The binder covers a mixed surface on a nuclease A inhibitor family protein from Nostocaceae: an acidic loop, a second loop rich in prolines and aromatic rings, and a neighbouring helix bearing glutamates and a tyrosine.

Target sequence: MAHQTNDSLVESLKQATEGIVYTSESDYPFEVIHWQTNGEPITAETIIKKAGTQKDIAVEVIDFSEFFNPEIPDPDWYGTQEKAEAARYKKLMEIFRHNLSNIQVYRLGEIEVDIYILGQSGNGDIIGLSTKSIET

The binder is a nanobody of 113 residues, starting as: QVQLVESGGGLVQPGRSLRLSCAASGYGISNSIMAWYRQAPGKQRELVASITPDGTGNYADSVKGRFTISRDNGKNTVYLQMNSLKPEDTAVYYCNVLFQNYWGQGTQVTVSS

Structure prediction before any mutation:
Amino acid sequence: MAHQTNDSLVESLKQATEGIVYTSESDYPFEVIHWQTNGEPITAETIIKKAGTQKDIAVEVIDFSEFFNPEIPDPDWYGTQEKAEAARYKKLMEIFRHNLSNIQVYRLGEIEVDIYILGQSGNGDIIGLSTKSIET
Amino acid sequence: QVQLVESGGGLVQPGRSLRLSCAASGYGISNSIMAWYRQAPGKQRELVASITPDGTGNYADSVKGRFTISRDNGKNTVYLQMNSLKPEDTAVYYCNVLFQNYWGQGTQVTVSS
């Protein structure tokens, strides 16, 4: 894939997540994140500051592969719906892997968990997705 | 918590049938593609069946015609009817929300004389 500008990348993420929800005890859509930073690293402190959450919020960091299954099952015997969904996840993974570096997943909170899936673009901006999980 | 709990496994003779159940809690399955995987000793976990929200099932060649996946959204449960069982079907069977990282603990199916 060709390299994308930050605006084009944001649009690609928007299109790739359109109509997808993150499913937990509730369903929440994905929102696209674009934080124009001066090369600021992705850290809990940066996310808390940008998201405007409380400084003592519980923070958990997980691997990108723990959040999205790195092997998207796509056997030949799938029907139309499975094929379409597999393609959507594959495209989303490709967008992250080809356009962003240092991808990290942050989980903020306990019962109402804010989830940030973030990487750095070539210009040093922080770009990715956010969603919510309910985990009682 | 989101939980998937498989049941219905056991030891059976070749040619017999078993019905597996997967009860979900903390998560409504009605809009999800649900799946059954199996893992035989020393092998990778393999996807054997999937079912769309509207009830359309699809199957790996190794089980097609013998296994039937179904769902009861009102009971928040997925089933796998396994007919004409063969020794090659021996595995731990797992229920899964397809493309999601929600798994049950598995239920053992052993087909042996």
């Amino acid at each position: 894939m060709a390299h994308q500008t930050n605006d084009s990348l944001v649009e690609s993420l928007k299109q790739a997540t359109e109509g997808i929800v993150y499913t937990s005890e509730s369903d929440y859509p994905f929102e696209v994140i674009h934080w124009q930073t001066n090369g600021e690293p992705i850290t809990a402190e940066t996310i808390i500051k940008k998201a405007g959450t409380q400084k003592d919020i519980a923070v958990e960091v997980i691997d990108f592969s723990e959040f999205f299954n790195p092997e998207i099952p796509d056997p030949d015997w799938y029907g139309t719906q499975e094929k379409a969904e597999a393609a959507r996840y594959k495209k989303l993974m490709e967008i992250f892997r080809h356009n962003l570096s240092n991808i990290q997943v942050y989980r903020l909170g306990e019962i109402e968990v804010d989830i940030y899936i973030l990487g750095q673009s070539g210009n040093g901006d922080i770009i990715g997705l956010s969603t919510k999980s309910i985990e009682t | 918590q989101v939980q998937l709990v498989e049941s219905g496994g056991g030891l059976v003779q070749p040619g017999r049938s078993l019905r597996l159940s997967c009860a979900a809690s903390g998560y409504g399955i009605s809009n999800s593609i649900m799946a059954w995987y199996r893992q035989a000793p020393g092998k990778q976990r393999e996807l054997v069946a999937s079912i769309t929200p509207d009830g359309t099932g699809n199957y790996a060649d190794s089980v097609k015609g013998r296994f039937t996946i179904s769902r009861d959204n009102g009971k928040n449960t997925v089933y796998l009817q396994m007919n004409s069982l063969k020794p090659e079907d021996t595995a731990v069977y797992y229920c899964n929300v397809l493309f999601q990282n929600y798994w049950g603990q598995g239920t053992q199916v052993t087909v042996s004389s």

Numbering is sequential along each chain and follows no antibody scheme. All structures and outcomes here come from a structural model, so they are plausible predictions that no experiment has checked. Each candidate makes substitutions in the incumbent, the best binder so far, and they carry forward only if the candidate displaces it.

In the binder, Tyr27 of CDR1 rests against target Thr23, and Tyr102 of CDR3 hydrogen-bonds to that threonine's backbone. What happens with Tyr27Lys and Tyr102Arg?

Prediction: A large loss in expected binding. The model cannot place this candidate reliably, so no contacts explain the result. Positive charge near an acidic loop is apparently not enough.

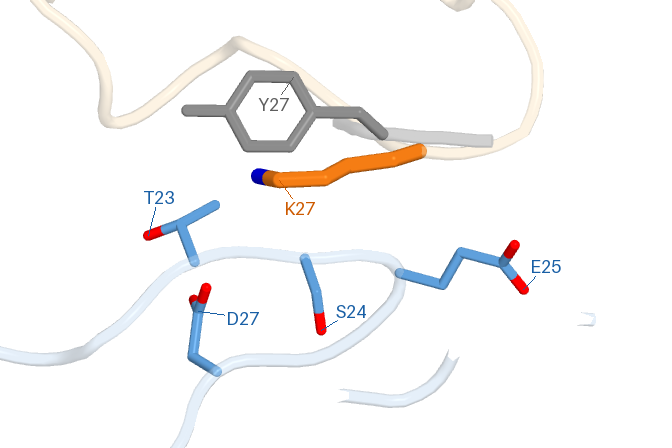
Tyr27Lys, overlaid on the earlier pose near target Thr23, Glu25 and Asp27, with the old side chain gray, the new one orange and target residues blue. Here and below, any dashes link polar atoms that lie close in one sampled model; some don't hold up in repeat predictions, and the text doesn't count them.

Binder Ser50 in CDR2 hydrogen-bonds to target Glu82, while Leu98 in CDR3 lies against target Tyr78. How do Ser50Arg and Leu98Asp fare?

Prediction: Predicted binding is greatly reduced, again without a dependable structure. Burying charges beside the target's aromatic rings may be costly, though neither substitution can be blamed alone.

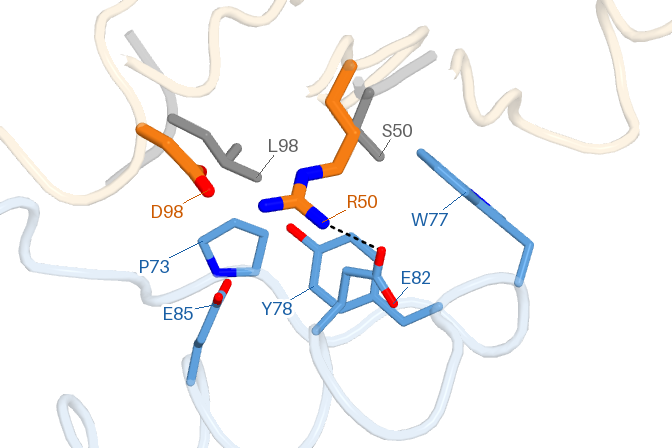
Ser50Arg and Leu98Asp with target Trp77, Tyr78, Glu82 and Glu85.

In CDR1, Tyr27 touches target Thr23, and Ile33 sits against target Gln81 and Glu82. What follows from the smaller, polar side chains of Tyr27Asn and Ile33Ser?

Prediction: This candidate is predicted to bind better and becomes the incumbent. Ser33 hydrogen-bonds to target Glu85, the backbones of binder Asn27 and Gly28 pair with that of target Glu25, and binder Asn31 bonds to target Asp27. Binder Tyr102 gives up its bond to target Thr23. Together, the substitutions seem to let CDR1 settle along the acidic loop.

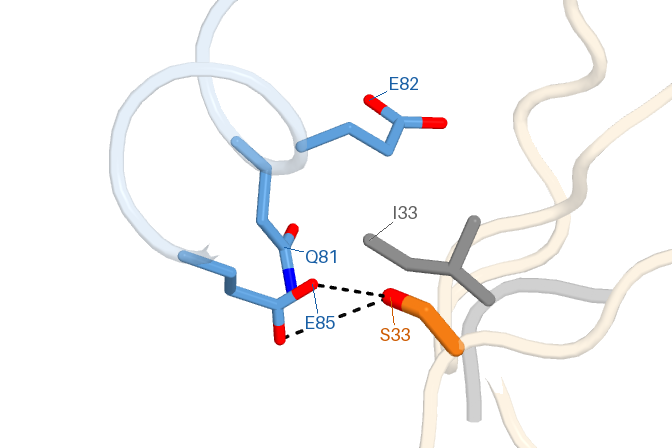
Ile33Ser with target Gln81, Glu82 and Glu85.

Binder Gly26 only grazes target Glu25, and binder Ser50 still bonds to target Glu82. Do Gly26Asn and Ser50Asp help or hurt?

Prediction: They are expected to hurt badly. Asn26 leans on target Glu25 and Asp50 bonds to target Tyr78, but CDR1's backbone pairing disappears. The loop may need glycine's flexibility, and target Glu82 may repel the aspartate.

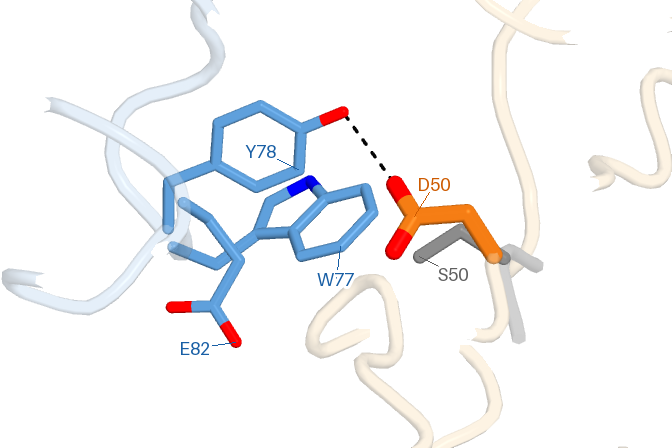
Ser50Asp with target Trp77, Tyr78 and Glu82.

Ser50Ala removes the hydroxyl that bonds to target Glu82, and Thr52Ile enlarges a CDR2 residue touching target Gln81. How does this more hydrophobic pair do?

Prediction: Predicted binding is improved, and both substitutions join Asn27 and Ser33 in the incumbent. Ala50 meets target Trp77, Ile52 spans target Gln81 and Glu82, and binder Ser32 nestles against target Thr23. Added nonpolar contact, including with the carbon stems of polar side chains, probably outweighs the lost hydrogen bond.

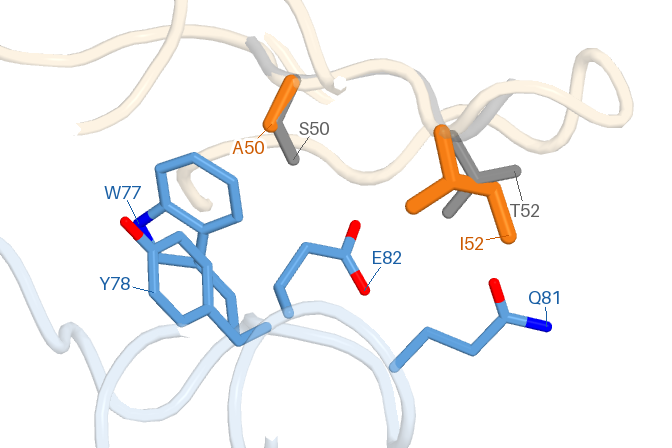
Ser50Ala and Thr52Ile with target Trp77, Tyr78, Gln81 and Glu82.

Binder Gly26 skims target Glu25, and binder Gly28 pairs with its backbone. What if both gain side chains, through Gly26Ser and Gly28Arg?

Prediction: The result is a large predicted loss. Ser26 contacts target Glu25, but Arg28 merely brushes the acidic loop, and binder positions 27 and 28 lose their backbone bonds. Glycine can adopt backbone angles that other residues disfavor, which this pairing may require.

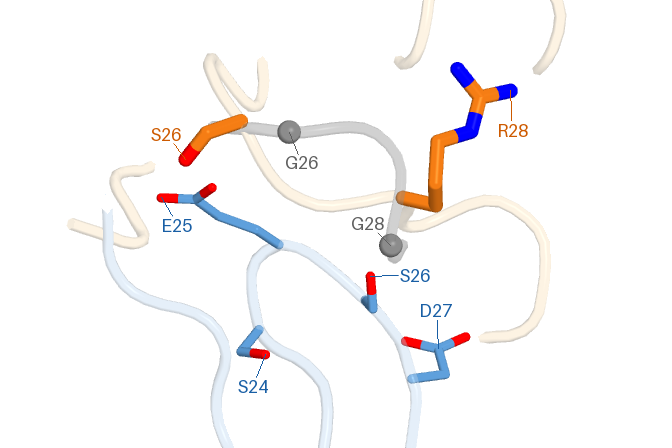
Gly28Arg and Gly26Ser with target Ser24, Glu25, Ser26 and Asp27.

With binder Gly28 bonded to target Glu25, and binder Ile52 lying across target Gln81 and Glu82, what do Gly28Leu and Ile52His bring?

Prediction: The candidate is predicted to bind far worse. His52 keeps both neighbours and adds a hydrogen bond to target Gln81, but Leu28 finds no lasting partner, and binder Asn27 switches from target Glu25 to Ser24. The disturbed CDR1 is a plausible cause, although histidine may contribute.

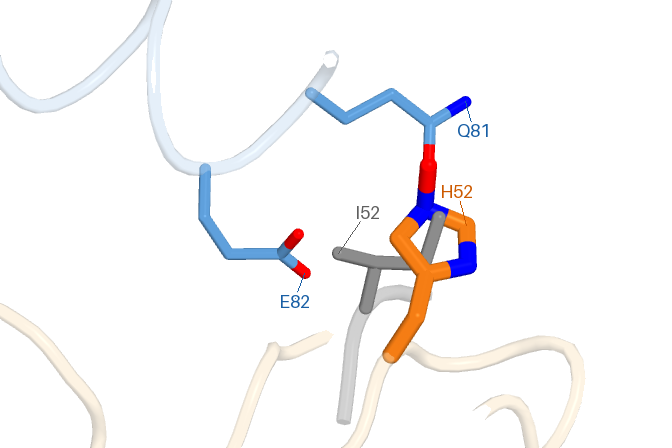
Ile52His with target Gln81 and Glu82.

Gly28Thr puts a branched residue where the binder pairs with target Glu25, and Ala50Ser restores a hydroxyl where alanine touches target Trp77. Which way does this go?

Prediction: Predicted binding is reduced. Ser50 regains its bond to target Glu82, and binder Gln100 gains bonds to target Val21 and Thr23. Yet Thr28 scarcely reaches target Asp27, and the backbone pairing is gone. Extra hydrogen bonds elsewhere apparently do not make up for what is lost.

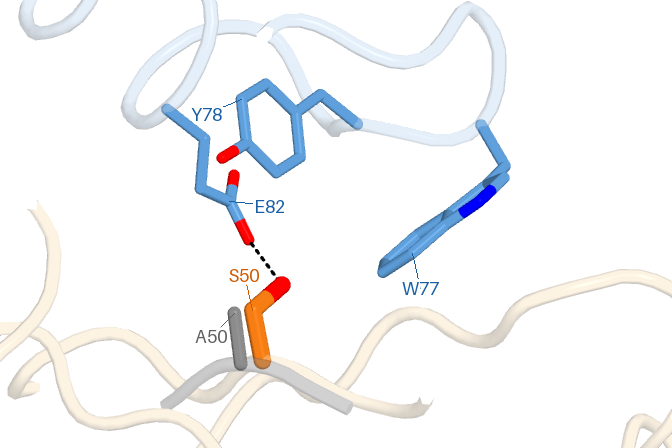
Ala50Ser with target Trp77, Tyr78 and Glu82.

Starting from the same contacts, with target Glu25 and Trp77, what if Gly28Thr comes with Ala50Phe?

Prediction: Expected binding falls sharply. Phe50 reaches target Trp77, Tyr78 and Glu82, while CDR1 again loses its pairing. Since the previous candidate also carries Thr28, the larger loss suggests that phenylalanine suits position 50 less than serine does, perhaps through crowding.

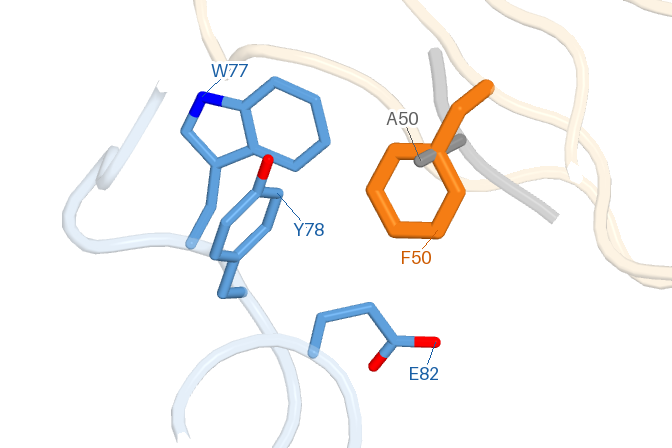
Ala50Phe with target Trp77, Tyr78 and Glu82.

Binder Ser32 touches and hydrogen-bonds to target Thr23, and binder Ala50 abuts target Trp77. What is the effect of Ser32Glu and Ala50Leu?

Prediction: This pair is expected to hurt greatly, and the model settles on no trustworthy arrangement. With no contacts to inspect, repulsion from the acidic loop and excess bulk at binder position 50 remain guesses.

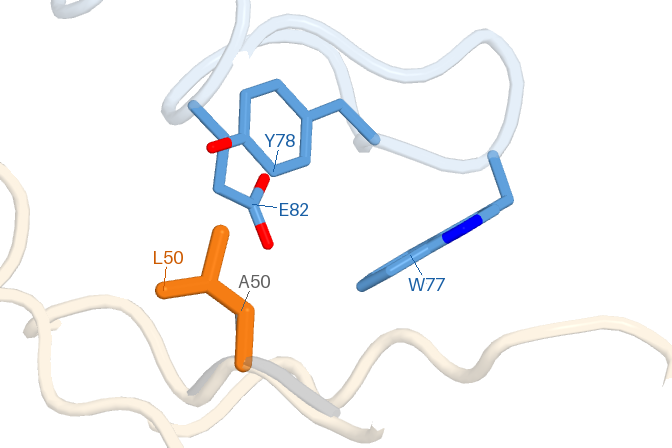
Ala50Leu, overlaid on the earlier pose, with target Trp77, Tyr78 and Glu82.

Binder Ile29 makes glancing contact with target Thr23, while Gln100 in CDR3 lies against target Tyr22 and Thr23 and bonds to the latter's backbone. How do Ile29Val and Gln100Lys compare?

Prediction: They bring a large predicted loss. Val29 stays peripheral, and Lys100 bonds to target Tyr89 instead. Binder Ser32 and Val97 lose their close fit against target Thr23, and binder Asn31 releases target Asp27, suggesting a looser hold on the whole acidic loop.

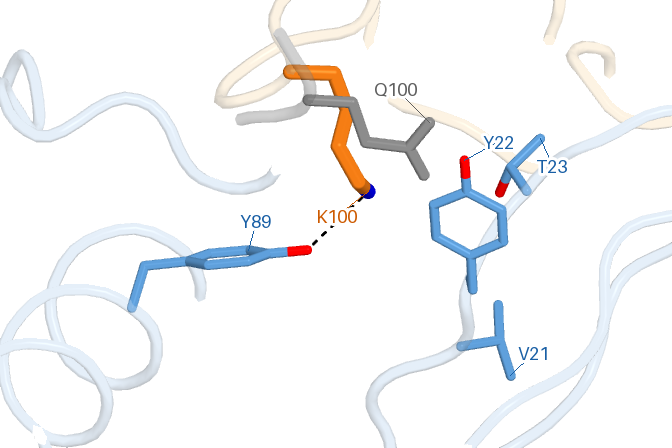
Gln100Lys with target Val21, Tyr22, Thr23 and Tyr89.

Phe99 in CDR3 occupies a pocket formed by target Ile72, Pro73, Tyr78, Glu85, Ala86 and Tyr89, and binder Ile52 covers target Gln81 and Glu82. What comes of Ile52Val and Phe99Tyr?

Prediction: Predicted binding is essentially unchanged, so the incumbent stays. Val52 keeps the same partners. Tyr99 retains the pocket contacts except target Tyr78 and adds a backbone bond to target Asn69. Both substitutions largely preserve shape, which probably explains the tolerance.

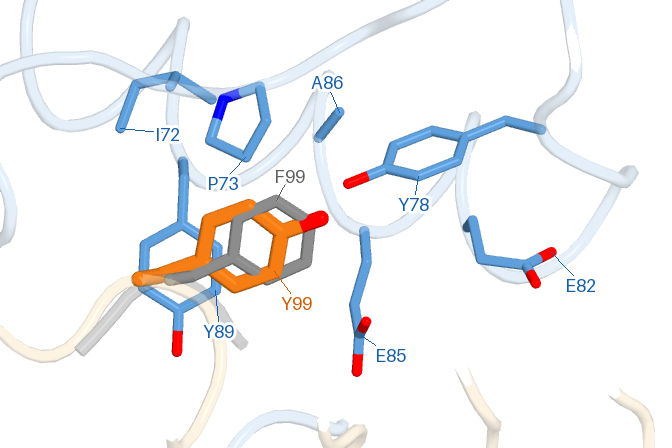
Phe99Tyr with target Ile72, Pro73, Tyr78, Glu85, Ala86 and Tyr89.

Binder Asn27 pairs with the backbone of target Glu25, and binder Asn31 bonds to target Asp27. Where do Asn27Phe and Asn31Lys lead?

Prediction: This candidate is predicted to bind worse. Phe27 rests on target Thr23, as the original tyrosine does, and CDR1's backbone pairing is lost. Lys31 hardly meets target Asp27 despite their opposite charges. A ring at binder position 27 may draw the loop back toward its starting arrangement.

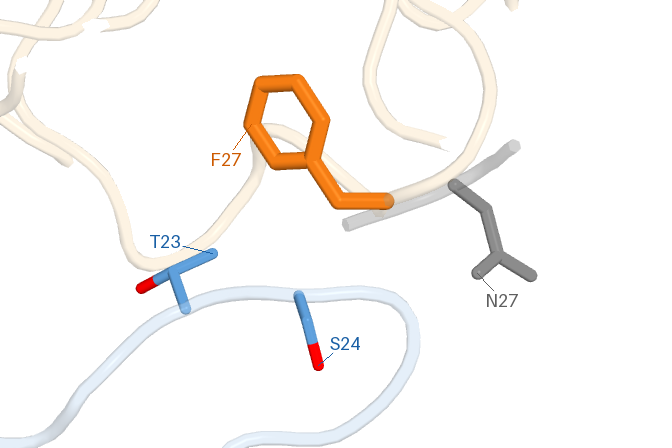
Asn27Phe with target Thr23 and Ser24, the old binder overlaid on the new pose.

Ser32Arg lengthens the residue bonded to target Thr23, and Phe99Asn replaces the ring in the pocket with an amide. What is the net effect?

Prediction: Predicted binding is greatly reduced. Arg32 holds target Thr23 and adds a bond to the backbone of target Val21, but Asn99 keeps only target Tyr89. Binder Gly28, Asn31 and Asn101 also lose hydrogen bonds. An emptied pocket likely accounts for part of the loss.

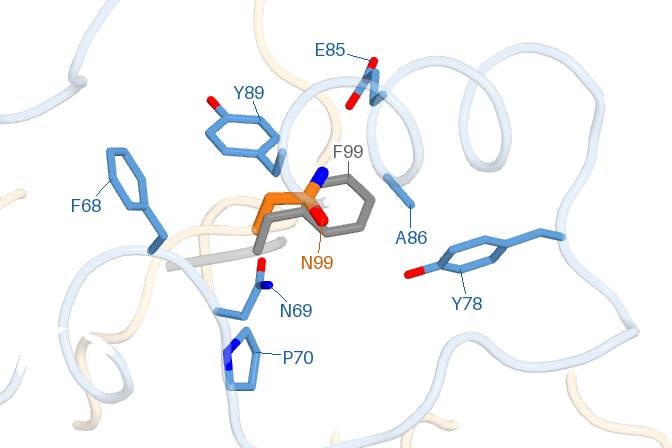
Phe99Asn with target Tyr78, Glu85, Ala86 and Tyr89.

Binder Ile52 contacts target Gln81 and Glu82, and binder Gln100 engages target Tyr22 and Thr23. What happens under Ile52Thr, a reversion, and Gln100Met?

Prediction: The pair is expected to hurt. Thr52 touches only target Gln81. Met100 lies among target Tyr22, Phe68 and Tyr89, but the bond to target Thr23 is gone. Either the reduced helix coverage or the missing amide could be responsible.

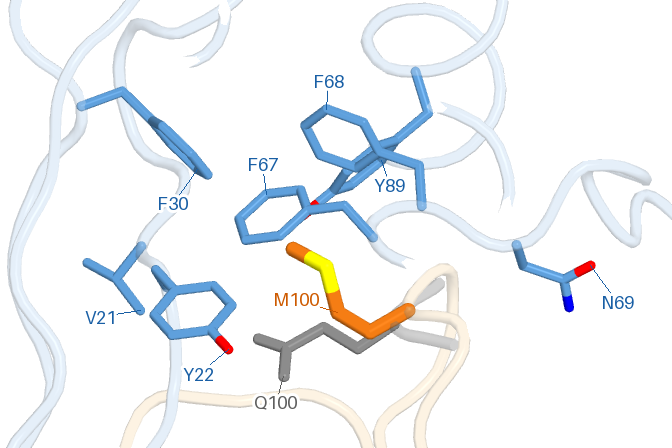
Gln100Met with target Tyr22, Phe68 and Tyr89.

Binder Leu98 leans on target Tyr78, next to the pocket that holds binder Phe99. How do Leu98Ile and Phe99Met, both still hydrophobic, perform?

Prediction: Modelled binding is reduced. Ile98 only skims target Tyr78 and Glu85. Met99 gains a backbone bond to target Asn69 but loses target Pro73 and Tyr78. Shape appears to matter here as well as hydrophobicity.

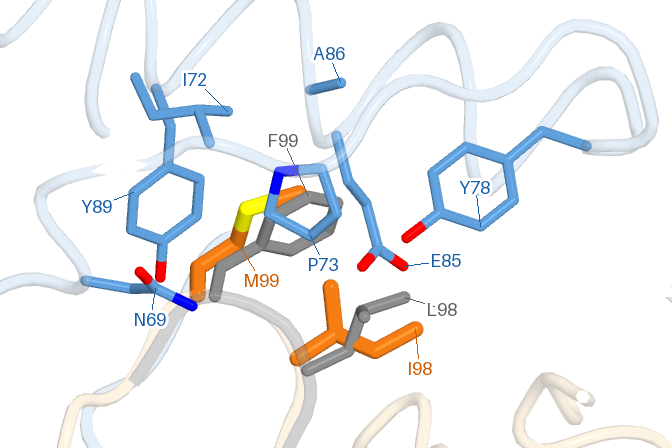
Phe99Met and Leu98Ile with target Asn69, Ile72, Pro73, Tyr78 and Tyr89.

With binder Asn27 paired to target Glu25 and binder Phe99 in its pocket, what do Asn27Val and Phe99Val do?

Prediction: The candidate is predicted to bind much worse. Val27 trades its backbone bond for contact with target Thr23 and Ser24, and Val99 reaches only target Glu85 and Tyr89. Valine is probably too short for the pocket, though the CDR1 substitution may share the blame.

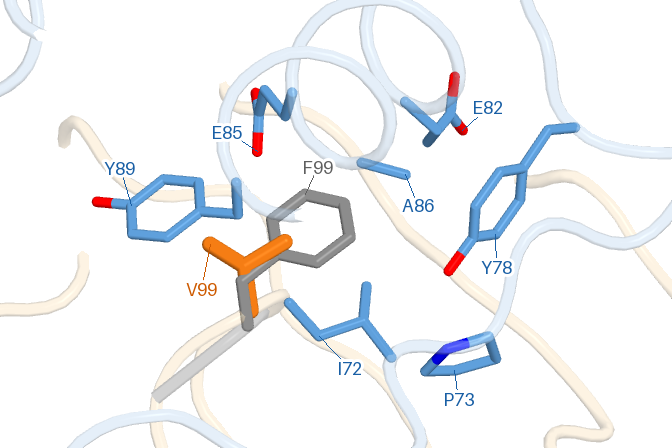
Phe99Val with target Ile72, Pro73, Tyr78, Glu85 and Tyr89.

Binder Gly26 lightly meets target Glu25, while Asn58 in CDR2 touches target Trp77 and bonds to target Glu82. What about Gly26Ser with Asn58Thr?

Prediction: A large predicted loss follows. Thr58 preserves both interactions and Ser26 presses against target Glu25, but binder Asn27 and Gly28 lose their backbone bonds. The same happens in every candidate that replaces Gly26, which points to the glycine without isolating it.

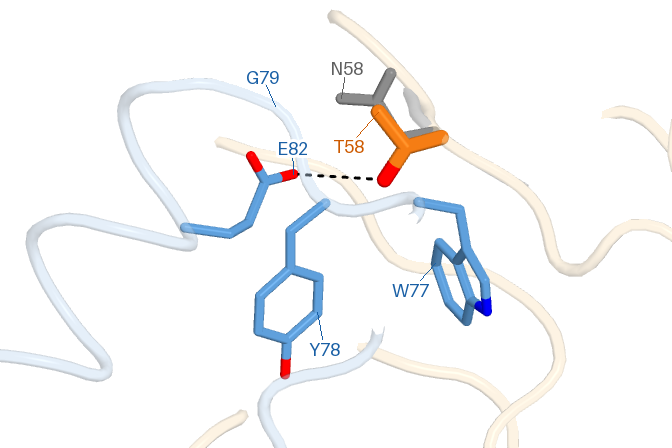
Asn58Thr with target Trp77, Tyr78, Gly79 and Glu82.

The best design overall is the fifth candidate, carrying Tyr27Asn, Ile33Ser, Ser50Ala and Thr52Ile. It is predicted to bind better than the starting nanobody, and its interface is modelled with confidence.

Final sequence: QVQLVESGGGLVQPGRSLRLSCAASGNGISNSSMAWYRQAPGKQRELVAAIIPDGTGNYADSVKGRFTISRDNGKNTVYLQMNSLKPEDTAVYYCNVLFQNYWGQGTQVTVSS

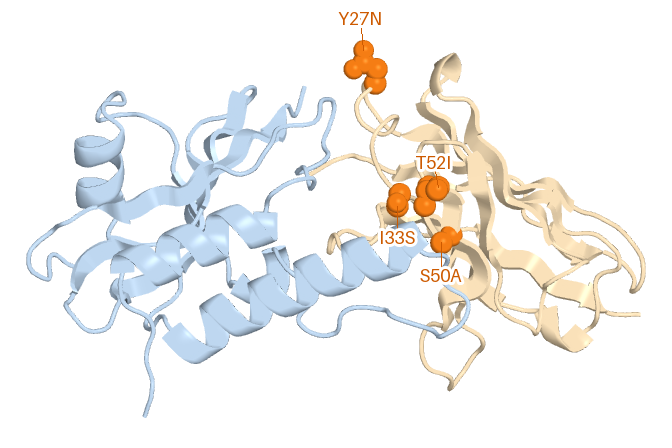
The whole final complex, with the target pale blue, the binder pale orange and side chains that differ from the start as orange spheres.

Along the target's acidic loop, the predictions favor a close backbone fit. Binder Gly26, Asn27 and Gly28 appear to support pairing with target Glu25, while the neutral, polar Asn31, Ser32 and Gln100 of the binder supply hydrogen bonds to target Asp27 and Thr23.

At the aromatic loop and helix, they favor a ring at binder position 99, phenylalanine or tyrosine, with Leu98 beside it against target Tyr78. Binder position 50 does best small, with alanine joining binder Leu47, Asn58 and Ala60 around target Trp77. Isoleucine or valine at binder position 52 covers target Gln81 and Glu82, and serine at 33 offers a hydrogen bond to target Glu85.

The predictions argue against replacing either of those CDR1 glycines, adding bulk at binder position 50 or removing the ring at 99. Every candidate that introduces lysine, arginine, aspartate or glutamate is also expected to bind worse, even when the charge complements this acidic target. Because the substitutions come in pairs, these preferences are inferences, but together they favor a binder that fills the pocket and keeps its backbone paired with the acidic loop.